Researcher: The target is an acyl carrier protein from Burkholderia ubonensis: MVATLVRDLLVRFLKIDAGAVSDERPFFDLGMDSVSAVEFSDQLDACFALDLHVDTIFDYPSVASLTGYLLERLAAARAPHEPAGAAGQADAALPIDELSALLRQEMGDD

The starting antibody Fv is: VH: EVQLVESGGGLVQPGGSLRLSCAASGFSISIGQIHWVRQAPGKGLEWVGWIYVPDGVTDYADSVKGRFTISADTSKNTAYLQMNSLRAEDTAVYYCARGALSLSYWGQGTLVTVSS VL: DIQMTQSPSSLSASVGDRVTITCRASQDIHKLLAWYQQKPGKAPKLLIYSASKLESGVPSRFSGSGSGTDFTLTISSLQPEDFATYYCQQGLDDKLTFGQGTKVEIK

Modelled complex:
């Protein structure tokens, strides 16, 4: 489900045909540049609440690679054994079902 | 823990060559970019060049273009700076760094002295 | 090439002072600006990225602002560990360019 959220955000953000997006195709081949990468990173962080660094888009520049990273970050945010982050872990991430609903709401009736 | 460790600095004569290494740990260099930044004694920071390791694309500052070459060996998790035709003005501490639009992780640097 | 000009080149300040450093780009770089702190004999440390976003682990007394060509780093209450040289850096193109630096010295 994370990959579906990433694809839907990408399609809406770049205003491209969903058929142009494959999981391995680099975002920069779809028209993303440094400025739009910063903006996309901000939208991803609004959806996932993971405090994503801007470099994330450059390190994981495809749906497949970014999804893998987001799944790792979501799993780490839910780990109960780390006392340093315990106070904020539940607030740092949403369940996938809530993220899906939020994404549909943000996309409107499109 | 993300770490970068430079090595290979030393004294070299003008016109000589030197290869610096940037050994990475705590992350794979096969993802993302490695940059080289230098600092002459008592001077500011000067970007030298970068490599985007996945596709091997590089770029360089005009001051070193044609003389310096950046490469990576993913099997050793190490990036390299090959410096040829060295000049006195290349004397600096050389840092490798990880990031894209900004450089989040830096090594401690290695000193290169170009002198007769 | 994009030129980055910092002001001032140096300043003297006391612990507790509010310090402001400016950086000007030779062209519009949007919000693609970073700030670094460097202490003698040490590597630079990233403080601020994307003009105003605080790097993890950096104290909240550091803040950045601006967009386009004019940017500011502010230290709201200078601490003894903040005496250092500060650099701005543009990230618009793949040739990262640094400002010349601003040295913050103890008065």
């Amino acid at each position: 489900m994370v990959a579906t959220l990433v694809r839907d955000l990408l399609v809406r953000f770049l205003k491209i045909d969903a058929g142009a997006v494959s999981d391995e195709r680099p975002f920069f081949d779809l028209g993303m540049d440094s400025v739009s990468a910063v903006e996309f990173s901000d939208q991803l962080d609004a959806c996932f609440a993971l405090d994503l660094h801007v470099d994330t888009i450059f390190d994981y520049p495809s749906v497949a690679s970014l999804t893998g990273y987001l799944l790792e970050r979501l799993a780490a945010a839910r780990a109960p054994h780390e006392p340093a982050g315990a106070a904020g872990q539940a607030d740092a991430a949403l369940p996938i079902d809530e993220l899906s609903a939020l994404l549909r709401q943000e996309m409107g009736d499109d | 823990e993300v770490q970068l460790v430079e090595s290979g600095g030393g004294l070299v004569q003008p016109g000589g060559s030197l290869r610096l290494s940037c050994a990475a740990s705590g992350f794979s260099i096969s993802i993302g970019q490695i940059h080289w930044v230098r600092q002459a004694p008592g001077k500011g920071l000067e970007w030298v060049g970068w490599i985007y390791v996945p596709d091997g694309v590089t770029d360089y500052a005009d001051s070193v273009k044609g003389r310096f070459t950046i490469s990576a060996d993913t099997s050793k998790n190490t990036a390299y700076l090959q410096m040829n035709s060295l000049r006195a003005e290349d004397t600096a501490v050389y840092y490798c760094a990880r990031g894209a639009l900004s450089l989040s992780y830096w090594g401690q640097g290695t000193l290169v002295t170009v002198s007769s | 090439d994009i030129q980055m000009t910092q002001s001032p080149s140096s300043l003297s300040a006391s612990v507790g002072d509010r310090v402001t450093i400016t950086c000007r780009a030779s062209q519009d770089i949007h919000k693609l600006l970073a700030w670094y702190q460097q202490k003698p004999g040490k590597a630079p440390k990233l403080l601020i990225y994307s003009a105003s976003k605080l790097e993890s682990g950096v104290p909240s007394r550091f803040s950045g602002s601006g967009s386009g060509t004019d940017f500011t780093l502010t230290i709201s209450s200078l601490q003894p560990e903040d005496f250092a040289t500060y650099y701005c850096q543009q990230g618009l193109d793949d040739k990262l360019t640094f400002g010349q630096g601003t040295k913050v010295e103890i008065k």

Where do they meet?

Modeller: The site spans target Phe28, Ser34, Val35, Val38, Asp42, Phe58 and Asp59 in helices, and loop residues Leu52 to Asp55. All structures and binding changes here are predictions, not measurements. Antibody residues carry H: or L: and are numbered sequentially along each chain; target residues have no prefix.

Researcher: The first step takes L:lysine 31 to arginine and L:glycine 91 to alanine. The lysine has no stable contact, and the glycine grazes Ser34. Would that make the binder better?

Modeller: Probably, yes, and it becomes the incumbent. L:Arg31 forms a salt bridge with Asp42, H:Ala100 and H:Leu101 gain contacts with Asp55, and L:Ala91 still grazes Ser34. The charge pairing plausibly helps, though neither substitution is isolated.

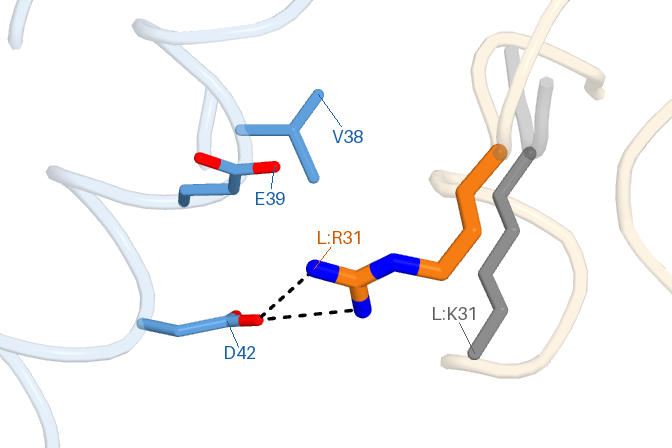
L:lysine 31 to arginine near Val38, Glu39 and Asp42, with the old side chain gray, the new orange and the target blue. Throughout, dashed lines are the polar contacts of just the one model drawn; the discussion ignores those that don't recur across predictions.

Researcher: H:Ile31 rests on Asp59, H:Ser102 skims His53 and Asp55, and L:Ser50 skims Val38 and Val54. Taking H:isoleucine 31 to proline, H:serine 102 to aspartate and L:serine 50 to asparagine would impair recognition. True?

Modeller: True, predicted recognition suffers badly. No reliable pose emerges; an aspartate beside Asp55 may be repelled.

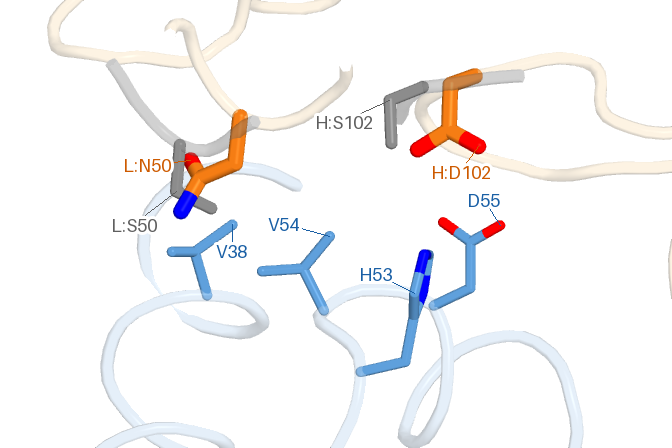
H:serine 102 to aspartate and L:serine 50 to asparagine, with Val38 and His53 to Asp55.

Researcher: H:Ser104 brushes His53 and Asp55, and L:His30 lies against Val35. Do H:serine 104 to aspartate, L:histidine 30 to leucine and L:serine 50 to threonine weaken or strengthen the grip?

Modeller: They greatly weaken the predicted grip, leaving the placement uncertain. Again, added negative charge near Asp55 is a suspect.

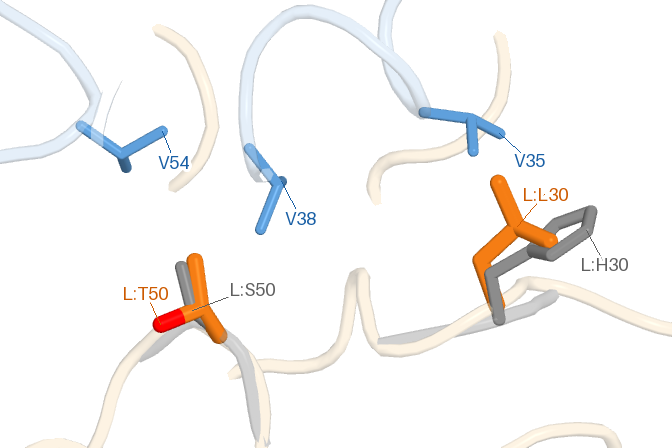
L:histidine 30 to leucine and L:serine 50 to threonine, laid onto the earlier pose by Val35, Val38 and Val54.

Researcher: L:Tyr49 covers His53 and Val54, and L:Glu55 hydrogen-bonds to His53. Would L:tyrosine 49 to histidine, L:glutamate 55 to arginine and H:serine 102 to alanine improve things?

Modeller: Probably not; it looks worse. L:His49 keeps both contacts and H:Ala102 makes a backbone hydrogen bond to Asp55, but L:Arg55 loses His53. Replacing that hydrogen-bond acceptor may be the cost.

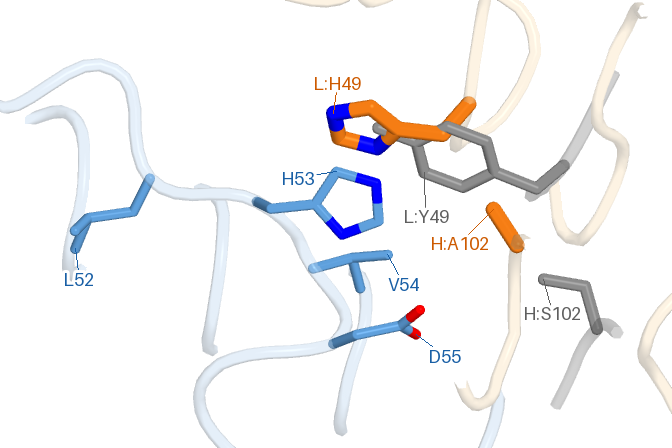
L:tyrosine 49 to histidine and H:serine 102 to alanine, beside Leu52 to Asp55.

Researcher: Along that same target loop, H:serine 102 to tyrosine, L:tyrosine 49 to leucine and L:serine 50 to methionine would impair recognition. True?

Modeller: True, and severely, in the prediction. There is no trustworthy pose to inspect, but replacing two small serines with bulky residues could crowd the loop.

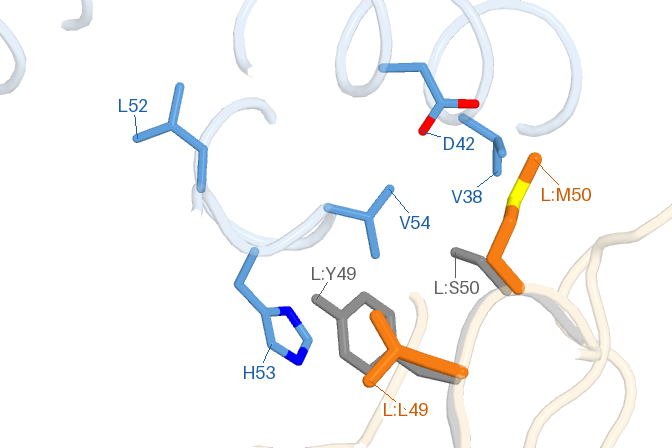
L:tyrosine 49 to leucine and L:serine 50 to methionine, laid onto the earlier pose by Val38, His53 and Val54.

Researcher: How does the grip respond to H:isoleucine 31 to arginine and L:arginine 31 to proline, where the old residues meet Asp59 and Asp42 respectively?

Modeller: It is predicted to weaken. H:Arg31 lies against Tyr60 instead of pairing with Asp59, and L:Pro31 has no lasting contact. The lost salt bridge probably matters.

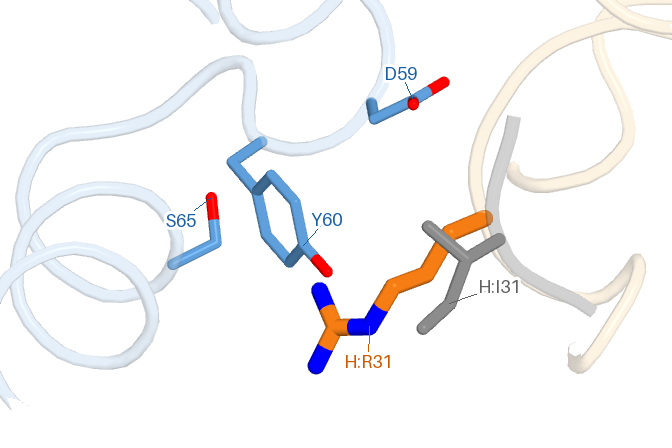
H:isoleucine 31 to arginine, with Asp59, Tyr60 and Ser65.

Researcher: L:Leu32 sits against Ser34, Val35 and Val38, while H:Ser102 only skims the loop. Would L:leucine 32 to isoleucine and H:serine 102 to valine make a better binder?

Modeller: Probably, yes; both carry forward. L:Ile32 keeps all three contacts, H:Val102 lightly touches His53, Val54 and Asp55, and H:Leu101 loses its packing on Val54. Branched nonpolar side chains may fit snugly here, but the contacts scarcely explain the gain.

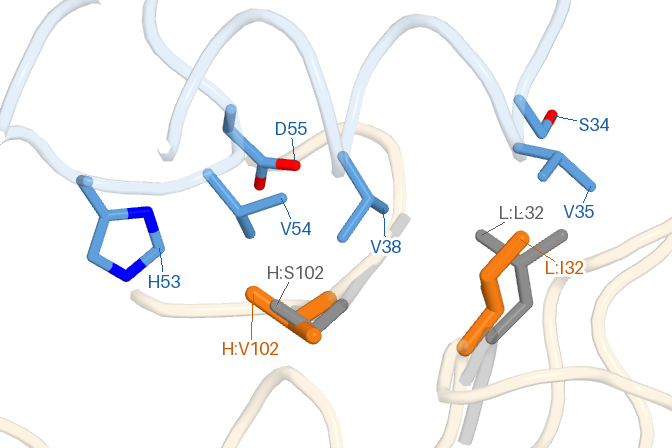
L:leucine 32 to isoleucine and H:serine 102 to valine, with Ser34, Val35, Val38 and His53 to Asp55.

Researcher: H:Gly99 grazes Asp55, and L:Ser50 still skims Val38 and Val54. H:glycine 99 to leucine with L:serine 50 to aspartate would impair recognition. True?

Modeller: True, the predicted loss is large, with no dependable pose. Leucine may not fit the glycine's space, and aspartate puts charge beside two valines.

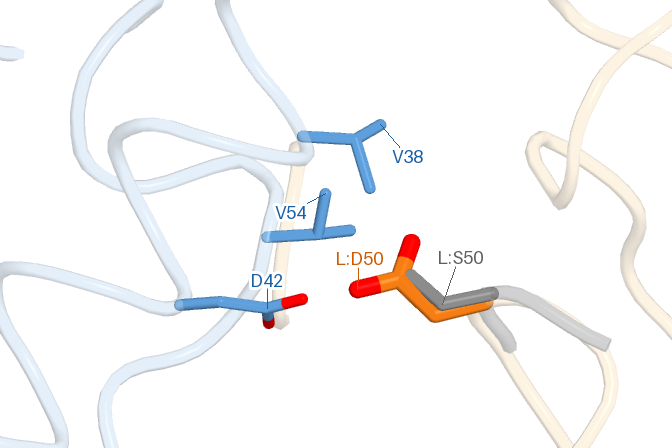
L:serine 50 to aspartate, laid onto the earlier pose by Val38, Asp42 and Val54.

Researcher: Both L:Ile32 and L:Ser50 reach Val38. Do L:isoleucine 32 to valine and L:serine 50 to tyrosine loosen or tighten the grip?

Modeller: They loosen it, by prediction. L:Tyr50 packs against Val38, but L:Val32 merely brushes Val35. L:Arg31 loses Asp42, and L:Tyr49 and L:Glu55 lose His53, although H:Ser104 gains a hydrogen bond to it. The shorter valine and larger ring may shift the interface.

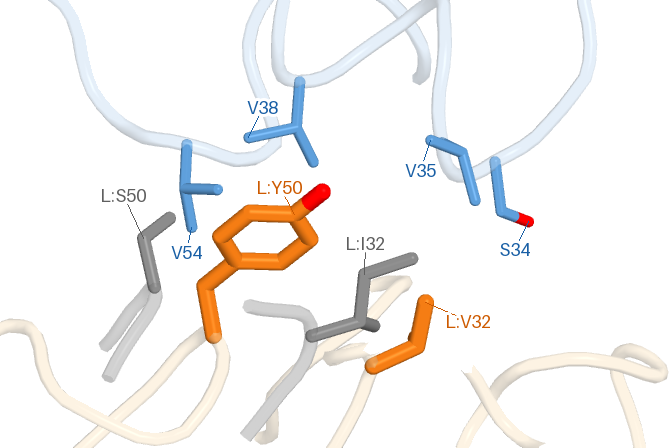
L:isoleucine 32 to valine and L:serine 50 to tyrosine, with Ser34, Val35, Val38 and Val54.

Researcher: H:Gly99 and H:Ser104 just reach Asp55 and His53 respectively. Would H:glycine 99 to serine and H:serine 104 to arginine help?

Modeller: Probably not; it looks far worse, and no convincing pose forms. Both add bulk to a heavy-chain loop that may have little room.

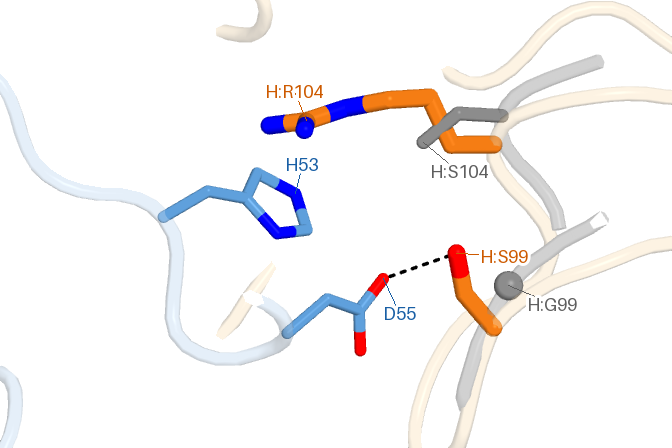
H:serine 104 to arginine and H:glycine 99 to serine, with His53 and Asp55.

Researcher: H:Tyr52 grazes Phe58 and Pro61, H:Val57 has no stable contact, and L:Ser50 skims its two valines. H:tyrosine 52 to arginine, H:valine 57 to isoleucine and L:serine 50 to threonine would impair recognition. True?

Modeller: Not true; predicted recognition improves, giving a new incumbent. H:Arg52 lies against Phe28, L:Thr50 meets Val38, and H:Ile57 stays clear. H:Leu101 gains Ser34, while H:Ala100 loses packing on Asp55. Arginine suits aromatic rings and threonine's methyl suits valine, so either could contribute. The third step's failure therefore probably involves its other substitutions.

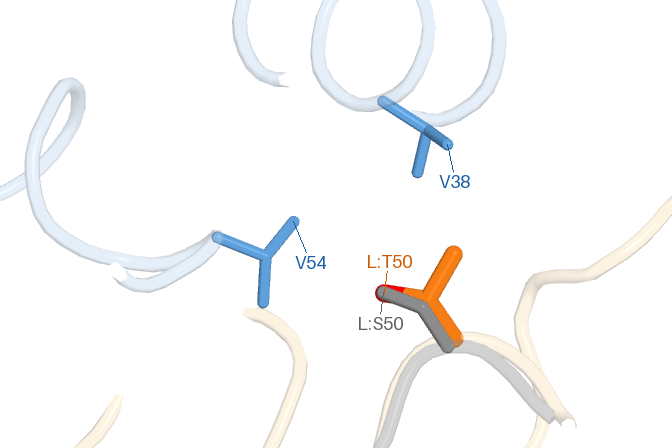
L:serine 50 to threonine, with Val38 and Val54.

Researcher: H:Ile31 rests on Asp59, and L:Ile32 on Ser34, Val35 and Val38. Do H:isoleucine 31 to leucine and L:isoleucine 32 to alanine weaken or strengthen the grip?

Modeller: They weaken the modelled grip. H:Leu31 only brushes Phe58 and Asp59, and L:Ala32 loses contact, though L:Thr50 gains Val54. Alanine seems too short to cover the valine patch.

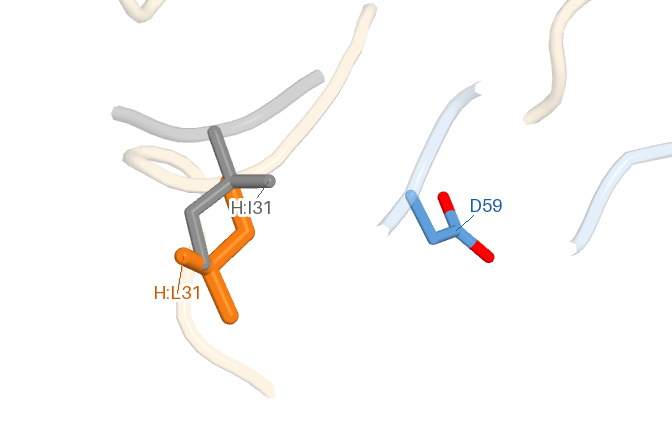
H:isoleucine 31 to leucine, beside Asp59.

Researcher: H:Val102 now hydrogen-bonds to Asp55 through its backbone, while L:His30 and L:Ile32 share Val35. Would H:valine 102 to alanine, L:histidine 30 to tyrosine and L:isoleucine 32 to leucine be better?

Modeller: Probably not; it looks much worse. All three keep their contacts, H:Leu101 trades Ser34 for Val54, and H:Ala100 and H:Ser104 add contacts with the target loop. These changes do not explain so large a drop.

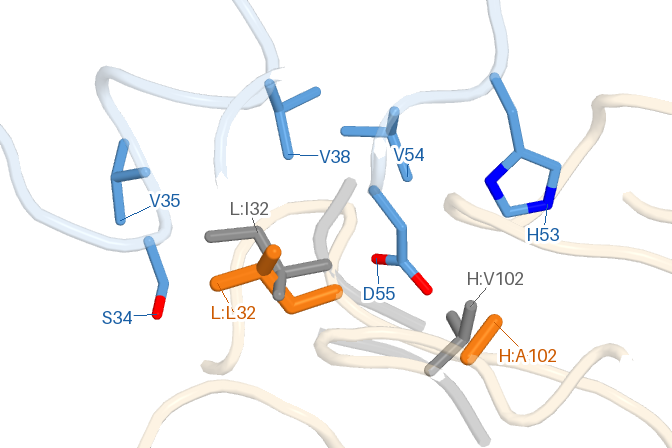
L:isoleucine 32 to leucine and H:valine 102 to alanine, with Ser34, Val35, Val38 and His53 to Asp55.

Researcher: H:Leu101 touches Ser34 and Phe58 and hydrogen-bonds to Asp55, L:Arg31 pairs with Asp42, and L:Ala91 grazes Ser34. H:leucine 101 to methionine, L:arginine 31 to lysine and L:alanine 91 to glycine would impair recognition. True?

Modeller: True, according to the prediction. Yet H:Met101 adds Val38 and Val54, L:Lys31 keeps the salt bridge, and L:Gly91 makes a backbone hydrogen bond to Ser34. The contacts give no explanation; greater flexibility might be the cost.

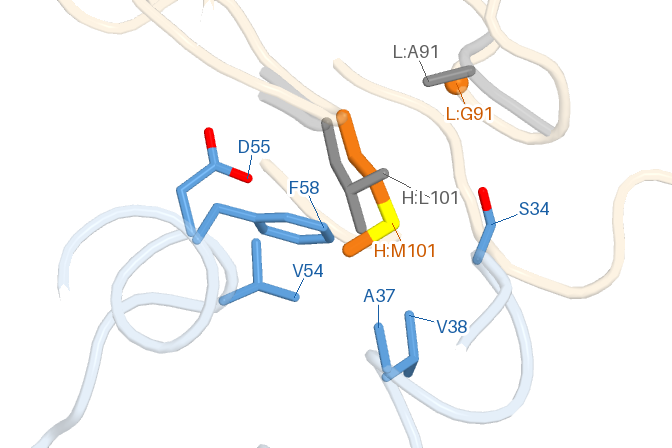
H:leucine 101 to methionine and L:alanine 91 to glycine, with Ser34, Val38, Val54, Asp55 and Phe58.

Researcher: H:Arg98 forms a salt bridge with Asp59, and H:Leu101 and L:Ala91 flank Ser34. What do H:arginine 98 to serine, H:leucine 101 to phenylalanine and L:alanine 91 to tryptophan do to the grip?

Modeller: They are predicted to weaken it sharply, leaving no credible pose. Serine cannot supply the charge, and two large rings may overcrowd the centre.

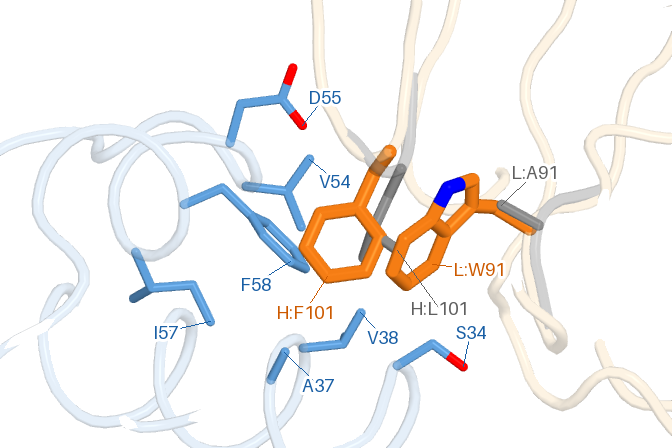
H:leucine 101 to phenylalanine and L:alanine 91 to tryptophan, with Ser34, Val38, Asp55 and Phe58.

Researcher: Which design is best overall?

Modeller: The one from step eleven, which also carries the substitutions of steps one and seven. Its predicted binding is far better than the start's, with moderate confidence in the interface: VH: EVQLVESGGGLVQPGGSLRLSCAASGFSISIGQIHWVRQAPGKGLEWVGWIRVPDGITDYADSVKGRFTISADTSKNTAYLQMNSLRAEDTAVYYCARGALVLSYWGQGTLVTVSS VL: DIQMTQSPSSLSASVGDRVTITCRASQDIHRILAWYQQKPGKAPKLLIYTASKLESGVPSRFSGSGSGTDFTLTISSLQPEDFATYYCQQALDDKLTFGQGTKVEIK

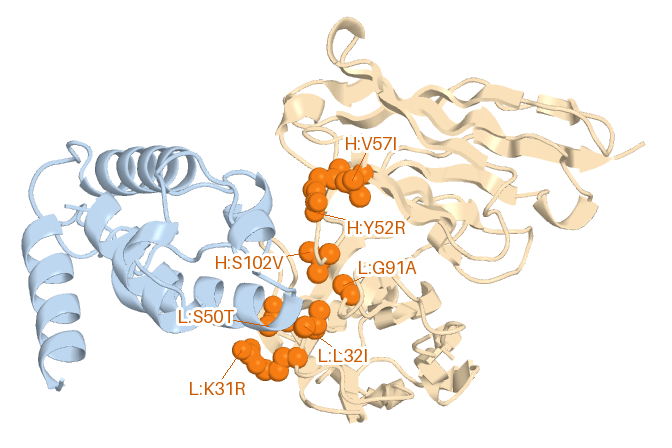
The whole final complex, with the target pale blue, the binder pale orange and side chains that differ from the start as orange spheres.

Researcher: What does this target want from a binder?

Modeller: The predictions favor positive partners for its aspartates: H:Arg98 for Asp59, and L:Arg31 and L:Lys53 for Asp42. They favor medium-sized nonpolar side chains at L:Ile32, over Val35 and Val38, and at H:Leu101, by Ser34 and Phe58. Asp55 takes backbone hydrogen bonds from H:Ala100 to H:Val102, while His53 takes L:Tyr49's ring and L:Glu55's carboxylate. Around these, H:Ile31 meets Asp59, H:Arg52 meets Phe28, L:His30 meets Val35, and the compact L:Thr50 meets Val38.

Since substitutions come in groups, individual blame is uncertain. Still, the predictions argue against acids near Asp55, shortening L:Ile32, enlarging H:Gly99, and bulky residues at L:50, L:91 or H:102.